Scientist: The target is a phosphopantetheine-binding protein from Cyanophyceae, or possibly one domain of it, and the binder is a nanobody.

Target: MSDTNQAKLFEILATVAETDVGKVSSEIDLTALGLSSIDVTEVMFEIEEEFLVEFPDQEDITKRFDGLKTVNDLLTIVNTLIAEKEGG

Starting nanobody: EVQLVESGGGLVQPGGSLRLSCAASGFISRYALTAWFRQAPGKEREGVSGIVARFDATYYADSVKGRFTISSDNAKNTVYLQMNSLRPEDTAVYYCARIDRPTRYEYDPSEYDYWGKGTLVTVSS

Backbone model:
């Protein structure tokens, strides 16, 4: 399940960044994919559509998740939001 | 329905400042991108700055970086453009525009669904 979620996330990232999915890895910075802060909001929008979750506001992201810099940061947030939706 | 109303335009001397406002009414998406465009006489409409207010994600055209600041008051559904150190080449009609999702093509006016009627800024001695 989490491998499938990672694969979907990587495809969203590659699509928004207009690059090959093979260039996406959990360790790299979102900016290394060429994603501006506006582009990251597009990624977040697509994630909400794909996984039927809602990101918290920017202030709450900082409080709950130590920020959002790398692909792994994003994956961690997304997995947390999915678990909260499915587990209650 | 979405309506955008610009205000704050006027006549100012070079080096002066103006603050433009874009007040929105109607439905506002969590991901709404609100942007300022400007059009000088005889020129194409060009992107100036934009914001996804919920996430404080912003951008600026190179020609205005360091002089203009975009901000929002989410309680009032209003976006502001603070324009400092104005130059004659900043003279234009300034338009507020909105799309209810972010886009990588934020400088392309054809991406935006909603437009205000514009406010004139004249920078002249």
């Amino acid at each position: 399940m989490s491998d499938t979620n990672q694969a979907k996330l990587f495809e969203i990232l590659a699509t928004v960044a207009e690059t090959d999915v093979g260039k996406v890895s959990s360790e790299i910075d979102l900016t290394a994919l060429g994603l501006s802060s506006i582009d990251v909001t597009e990624v977040m929008f697509e994630i909400e559509e794909e996984f039927l979750v809602e990101f918290p506001d920017q202030e709450d992201i900082t409080k709950r998740f130590d920020g959002l810099k790398t692909v792994n940061d994003l994956l961690t947030i997304v997995n947390t939001l999915i678990a909260e939706k499915e587990g209650g | 329905e979405v309506q955008l109303v610009e205000s704050g335009g006027g006549l100012v001397q070079p080096g002066g400042s103006l603050r433009l406002s874009c007040a929105a009414s109607g439905f506002i998406s969590r991901y709404a991108l609100t942007a300022w465009f400007r059009q000088a006489p005889g020129k194409e409409r060009e992107g100036v700055s934009g914001i996804v207010a919920r996430f404080d994600a912003t951008y600026y055209a190179d020609s205005v970086k360091g002089r203009f600041t975009i901000s929002s008051d989410n309680a009032k559904n209003t976006v502001y453009l603070q324009m400092n150190s104005l130059r004659p080449e900043d003279t234009a009609v300034y338009y507020c525009a909105r799309i209810d999702r972010p886009t990588r093509y934020e400088y392309d006016p054809s991406e935006y669904d909603y437009w205000g009627k514009g406010t004139l800024v004249t920078v002249s001695s």

What is the site like?

Colleague: It is largely helical, with adjoining loops. The target's Ile38, Thr41, Met44 and Phe45 lie among acidic residues, including Glu18, Asp39, Glu42, Glu46, Glu48 and Asp57. Numbering runs sequentially along each chain, without an antibody scheme. All structures and outcomes here are computed predictions, not binding measurements. Each candidate is compared with the template, the best design so far.

Scientist: Suppose Phe55Leu in CDR2 and Pro102Leu in CDR3 were introduced. What would happen to binding?

Colleague: It is predicted to weaken sharply. In the template, Phe55 rests on target Thr41 and Met44, and Pro102 on target Thr41, Glu42 and Phe45. The candidate has no reliable pose, so neither substitution can be singled out.

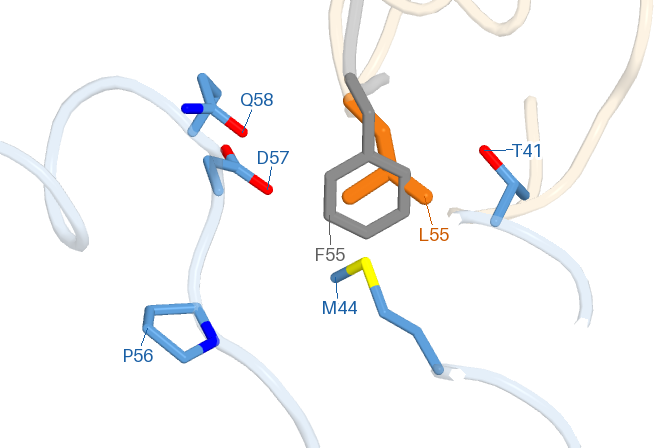
Phe55Leu near target Thr41 and Met44, with the old side chain gray, the new one orange and target residues blue. Throughout, dashed lines are the polar contacts of just the one model drawn; only those that persist from model to model count as bonds in the text.

Scientist: What's the likely effect of Arg54Tyr in CDR2 with Arg104Ser in CDR3?

Colleague: Likely a large loss in predicted binding. Template Arg54 forms a salt bridge with target Asp57, and Arg104 with target Asp39. Both positive charges go, but without a trustworthy pose the cause stays uncertain.

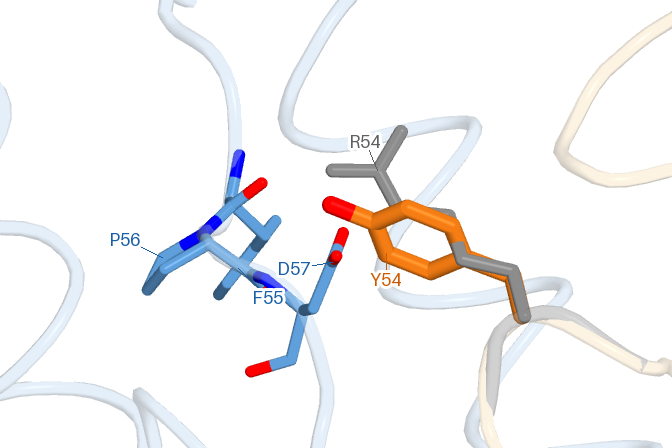
Arg54Tyr, laid onto the template's pose, near target Pro56 and Asp57.

Scientist: True or false: Tyr31Asn in CDR1 with Arg104Ser binds less tightly than the template.

Colleague: False; predicted binding is roughly equal. Tyr31 touches target Thr41, Met44, Phe45 and Glu48, while asparagine reaches only Phe45. Ser104 loses the bridge to target Asp39 but hydrogen-bonds to Glu42. A new bridge from binder Arg54 to target Glu48 may compensate. Serine's tolerance here casts suspicion on Arg54Tyr earlier.

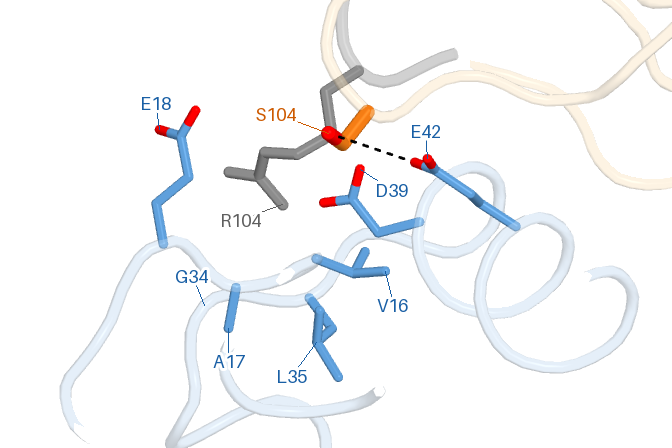
Arg104Ser near target Val16, Asp39 and Glu42.

Scientist: Suppose we introduce Val52Tyr and Tyr59Phe, both in CDR2?

Colleague: Predicted binding barely changes. Tyr52 adds target Ile38 to valine's contact with Thr41, and Phe59 keeps Ile38 without the hydroxyl. Neighboring binder residues lose some packing, perhaps cancelling any gain.

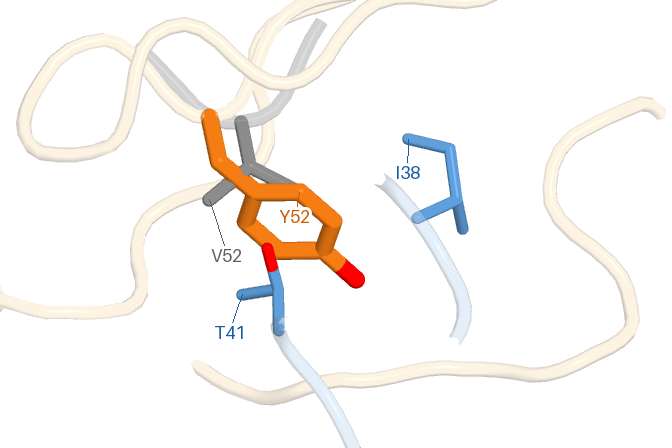
Val52Tyr beside target Ile38 and Thr41.

Scientist: What's the likely effect of Tyr31Thr with Tyr105His in CDR3?

Colleague: No real change is expected. Thr31 retains only target Phe45, and binder Arg54 again picks up target Glu48. Tyr105 only grazes target Glu18, so histidine, with no stable contact, gives up little.

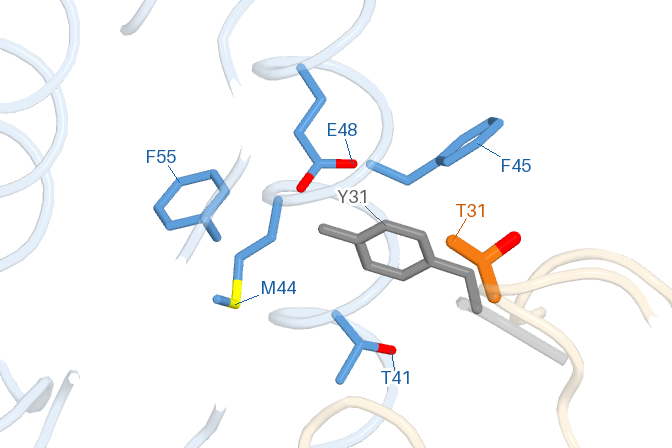
Tyr31Thr near target Met44, Phe45 and Glu48.

Scientist: True or false: Tyr59Ala with Arg101Tyr in CDR3 binds less tightly.

Colleague: False; the prediction is about level. Ala59 still reaches target Ile38. Tyr101 loses arginine's salt bridge to target Glu46 and only brushes Phe45, suggesting that bridge is dispensable.

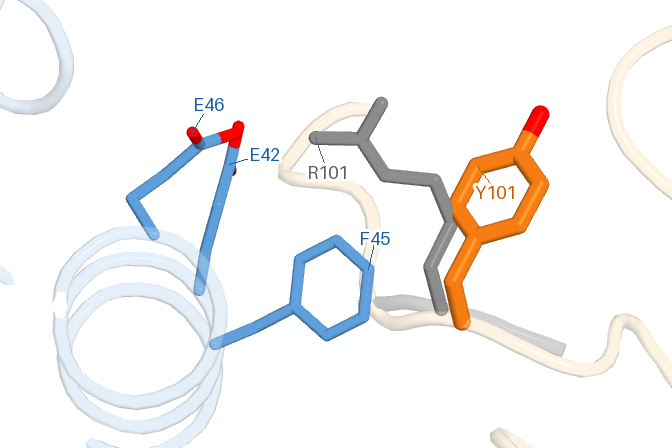
Arg101Tyr near target Phe45 and Glu46.

Scientist: What would happen with Arg101Asn and Pro102Leu?

Colleague: Probably little change in predicted binding. Asn101 also gives up target Glu46, while Leu102 keeps target Thr41 and Glu42 but loses Phe45. Since leucine is tolerated here, Phe55Leu becomes the likelier cause of the first candidate's loss.

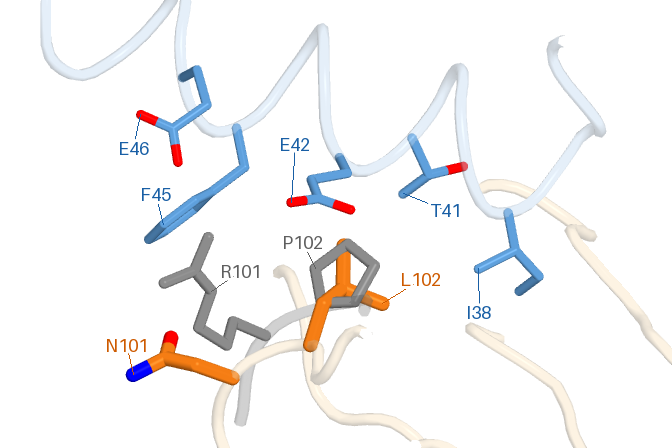
Pro102Leu and Arg101Asn near target Thr41, Glu42, Phe45 and Glu46.

Scientist: What's the likely effect of Ser29Tyr in CDR1 with Glu106Tyr in CDR3?

Colleague: Likely a gain in computed binding, and this becomes the template. Neither residue at 29 makes steady contact. Glu106 has no lasting partner either, but Tyr106 packs against target Ile38, plausibly adding nonpolar contact while removing a negative charge near an acidic surface. Binder Arg54 and Asp56 also engage target Gln58. Neither substitution is tested alone.

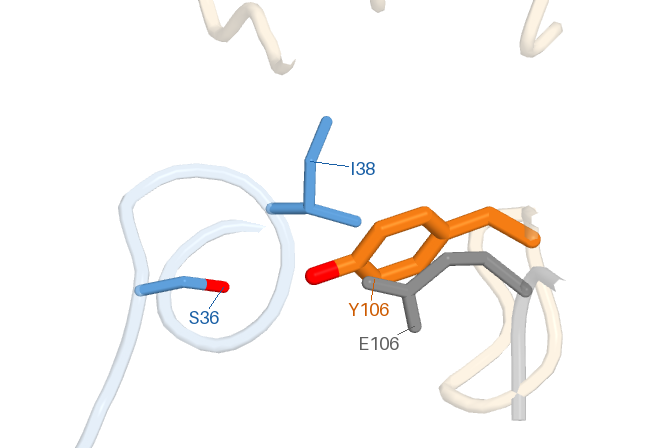
Glu106Tyr near target Ser36 and Ile38.

Scientist: True or false: Tyr31Arg with Tyr106Arg binds less tightly than this template.

Colleague: True, it is predicted to bind less tightly. Arg31 forms salt bridges with target Glu48 and Glu49 but leaves Thr41 and Met44. Arg106 keeps target Ile38 and adds a bridge to Asp39. The new charge pairs apparently fail to repay the loss of two aromatic rings.

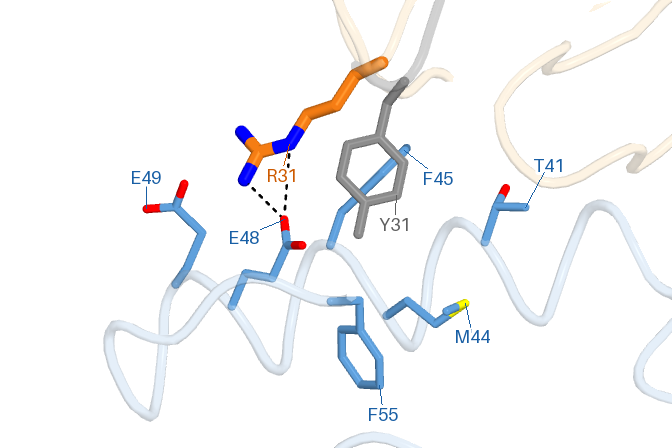
Tyr31Arg near target Met44, Phe45, Glu48 and Glu49.

Scientist: Suppose Tyr31Gly and Phe55Leu went in together?

Colleague: Modelled binding drops steeply. Gly31 loses all of tyrosine's contacts. Leu55 still touches target Thr41 and Met44, but trades the target's own Phe55 for Gln58. Binder Arg30 also leaves target Glu48. Both candidates carrying Leu55 fare badly, hinting that the ring matters, though glycine may contribute.

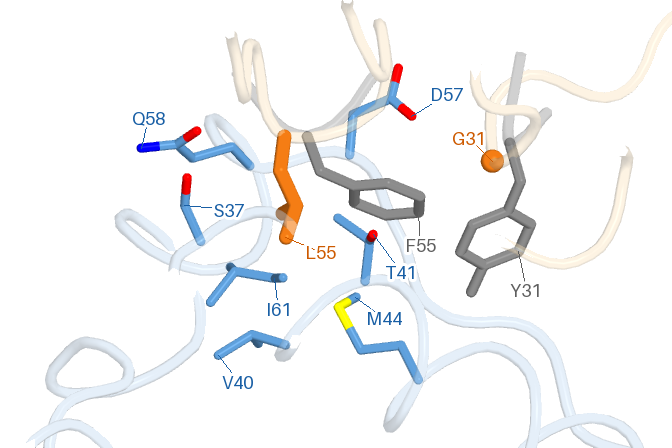
Phe55Leu and Tyr31Gly near target Thr41, Met44 and Gln58.

Scientist: What's the likely effect of Tyr31Trp with Arg54Asn?

Colleague: Binding is predicted to be stronger, and both substitutions enter the template. Trp31 keeps target Thr41, Met44 and Phe45 and the hydrogen bond to Glu48; its larger ring may cover them better. Asn54 loses the bridge to target Asp57 but retains the backbone hydrogen bond to Gln58. Binder Arg101 gains bridges to target Glu42 and Glu46. The credit cannot be divided.

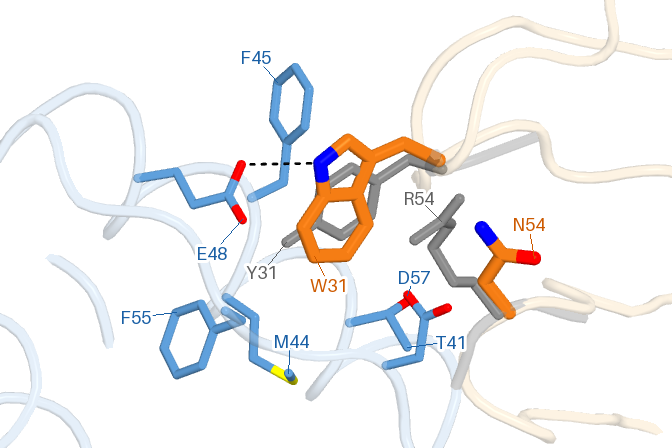
Tyr31Trp and Arg54Asn near target Met44, Phe45, Glu48 and Asp57.

Scientist: True or false: Tyr59Pro with Arg101Met binds less tightly.

Colleague: True, much less tightly in the prediction. Pro59 loses target Ile38, while Met101 keeps target Phe45 but neither salt bridge. Earlier replacements at both positions are tolerated, so I suspect proline, which constrains the backbone and cannot donate a hydrogen bond.

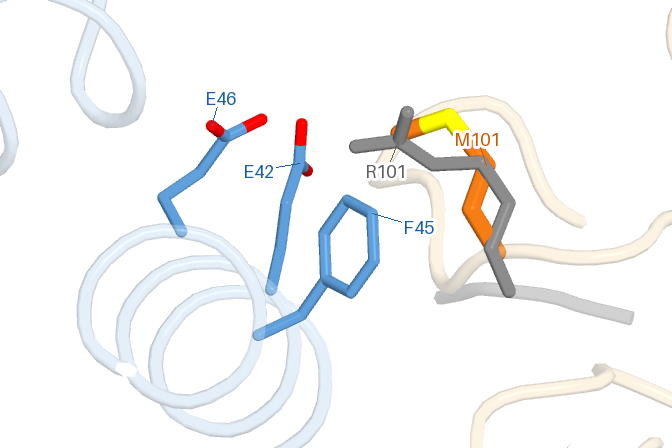
Arg101Met near target Glu42, Phe45 and Glu46.

Scientist: Suppose we introduce Asn54Gln and Arg104Asn?

Colleague: Binding is expected to weaken greatly. Gln54 loses the backbone hydrogen bond to target Gln58. Asn104 keeps hydrogen bonds to target Val16 and Glu42, but loses the bridges to Glu18 and Asp39. Given that Ser104 is tolerated on an earlier template, the change at 54 may matter more.

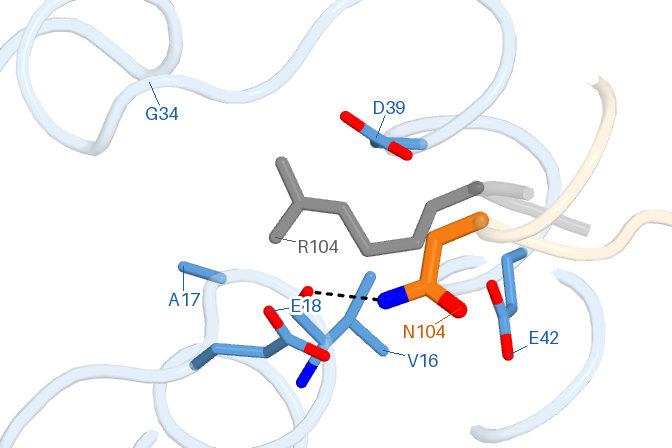
Arg104Asn near target Val16, Glu18, Asp39 and Glu42.

Scientist: What's the likely effect of Trp31Arg with Val52Phe?

Colleague: Likely a large loss in modelled binding. Arg31 again exchanges target Thr41 and Met44 for bridges to Glu48 and Glu49. Phe52 spreads from target Thr41 onto Ile38 and Phe45, possibly crowding binder Arg101, which loses its contact with that Phe45.

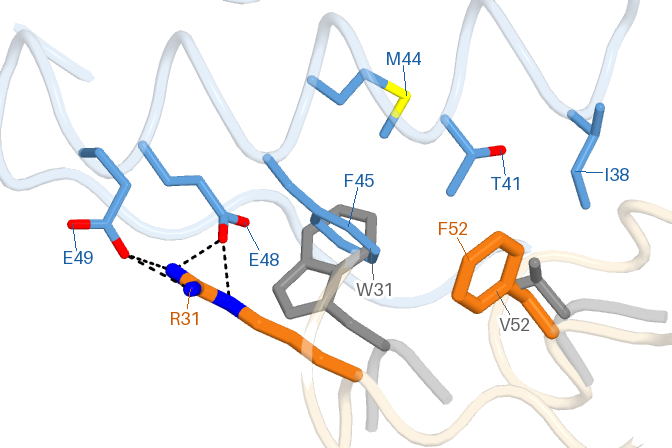
Trp31Arg and Val52Phe near target Ile38, Thr41, Phe45 and Glu48.

Scientist: True or false: Tyr29Trp with Tyr106Leu binds less tightly.

Colleague: True, predicted binding is weaker. Trp29 packs against target Phe45, which tyrosine only skims, and Leu106 keeps target Ile38. Those contacts don't explain the loss, though binder Arg101 does let go of target Glu42 and Phe45.

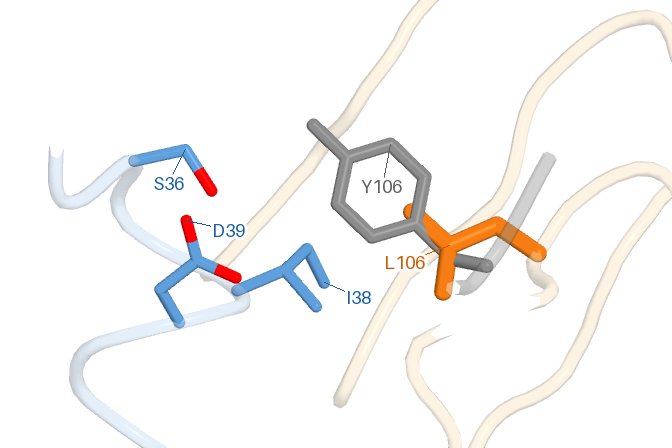
Tyr106Leu near target Ser36, Ile38 and Asp39.

Scientist: What would happen with Tyr59Gly and Arg104His?

Colleague: Probably little change in predicted binding. Gly59 hardly reaches target Ile38. His104 loses the bridges to target Glu18 and Asp39, but lies against Val16 and Glu18 and hydrogen-bonds to Glu42, which may compensate. The template stays.

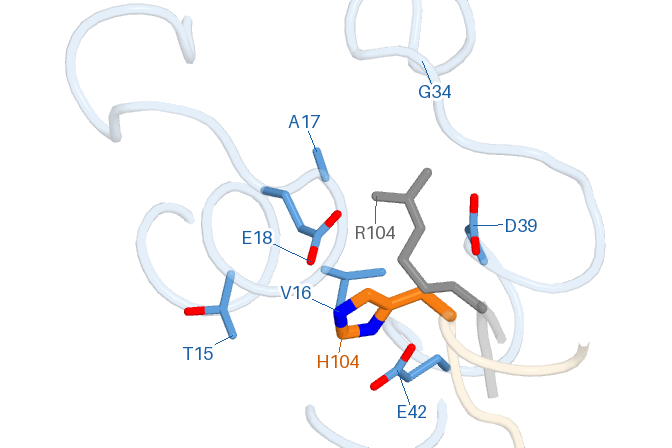
Arg104His near target Val16, Glu18, Asp39 and Glu42.

Scientist: Which design comes out best overall?

Colleague: The one carrying Ser29Tyr, Tyr31Trp, Arg54Asn and Glu106Tyr. It is predicted to bind far better than the starting nanobody, with moderate confidence in the interface.

Final nanobody: EVQLVESGGGLVQPGGSLRLSCAASGFIYRWALTAWFRQAPGKEREGVSGIVANFDATYYADSVKGRFTISSDNAKNTVYLQMNSLRPEDTAVYYCARIDRPTRYYYDPSEYDYWGKGTLVTVSS

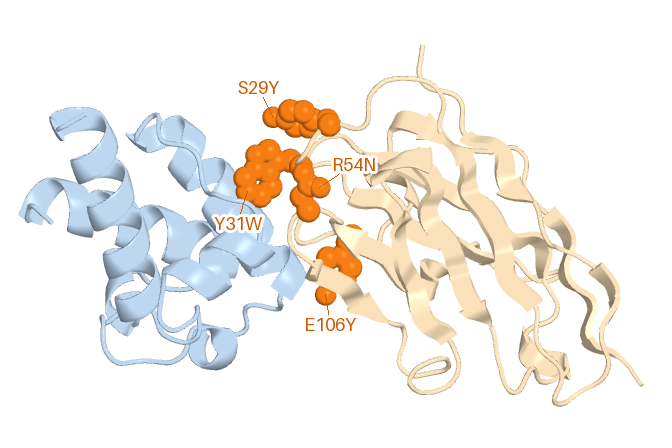
The final complex, with the target pale blue, the binder pale orange and the changed side chains as orange spheres.

Scientist: So what does this target want from a binder?

Colleague: The predictions favor aromatic cover for its nonpolar patch: tryptophan at binder position 31 over target Thr41, Met44 and Phe45, phenylalanine at 55 beside it, and tyrosine at 106 on target Ile38. They also favor a backbone hydrogen bond from binder 54 to target Gln58, which asparagine preserves. Binder Arg30, Arg101 and Arg104 pair with the surrounding acids, although 101 and 104 accept some neutral replacements, and 59 can be small.

The predictions argue against arginine or glycine at binder 31, leucine at 55, tyrosine or glutamine at 54, proline at 59, and arginine or leucine at 106, though each appears only alongside another substitution. Even on this acidic target, extra salt bridges look like a poor trade for aromatic packing.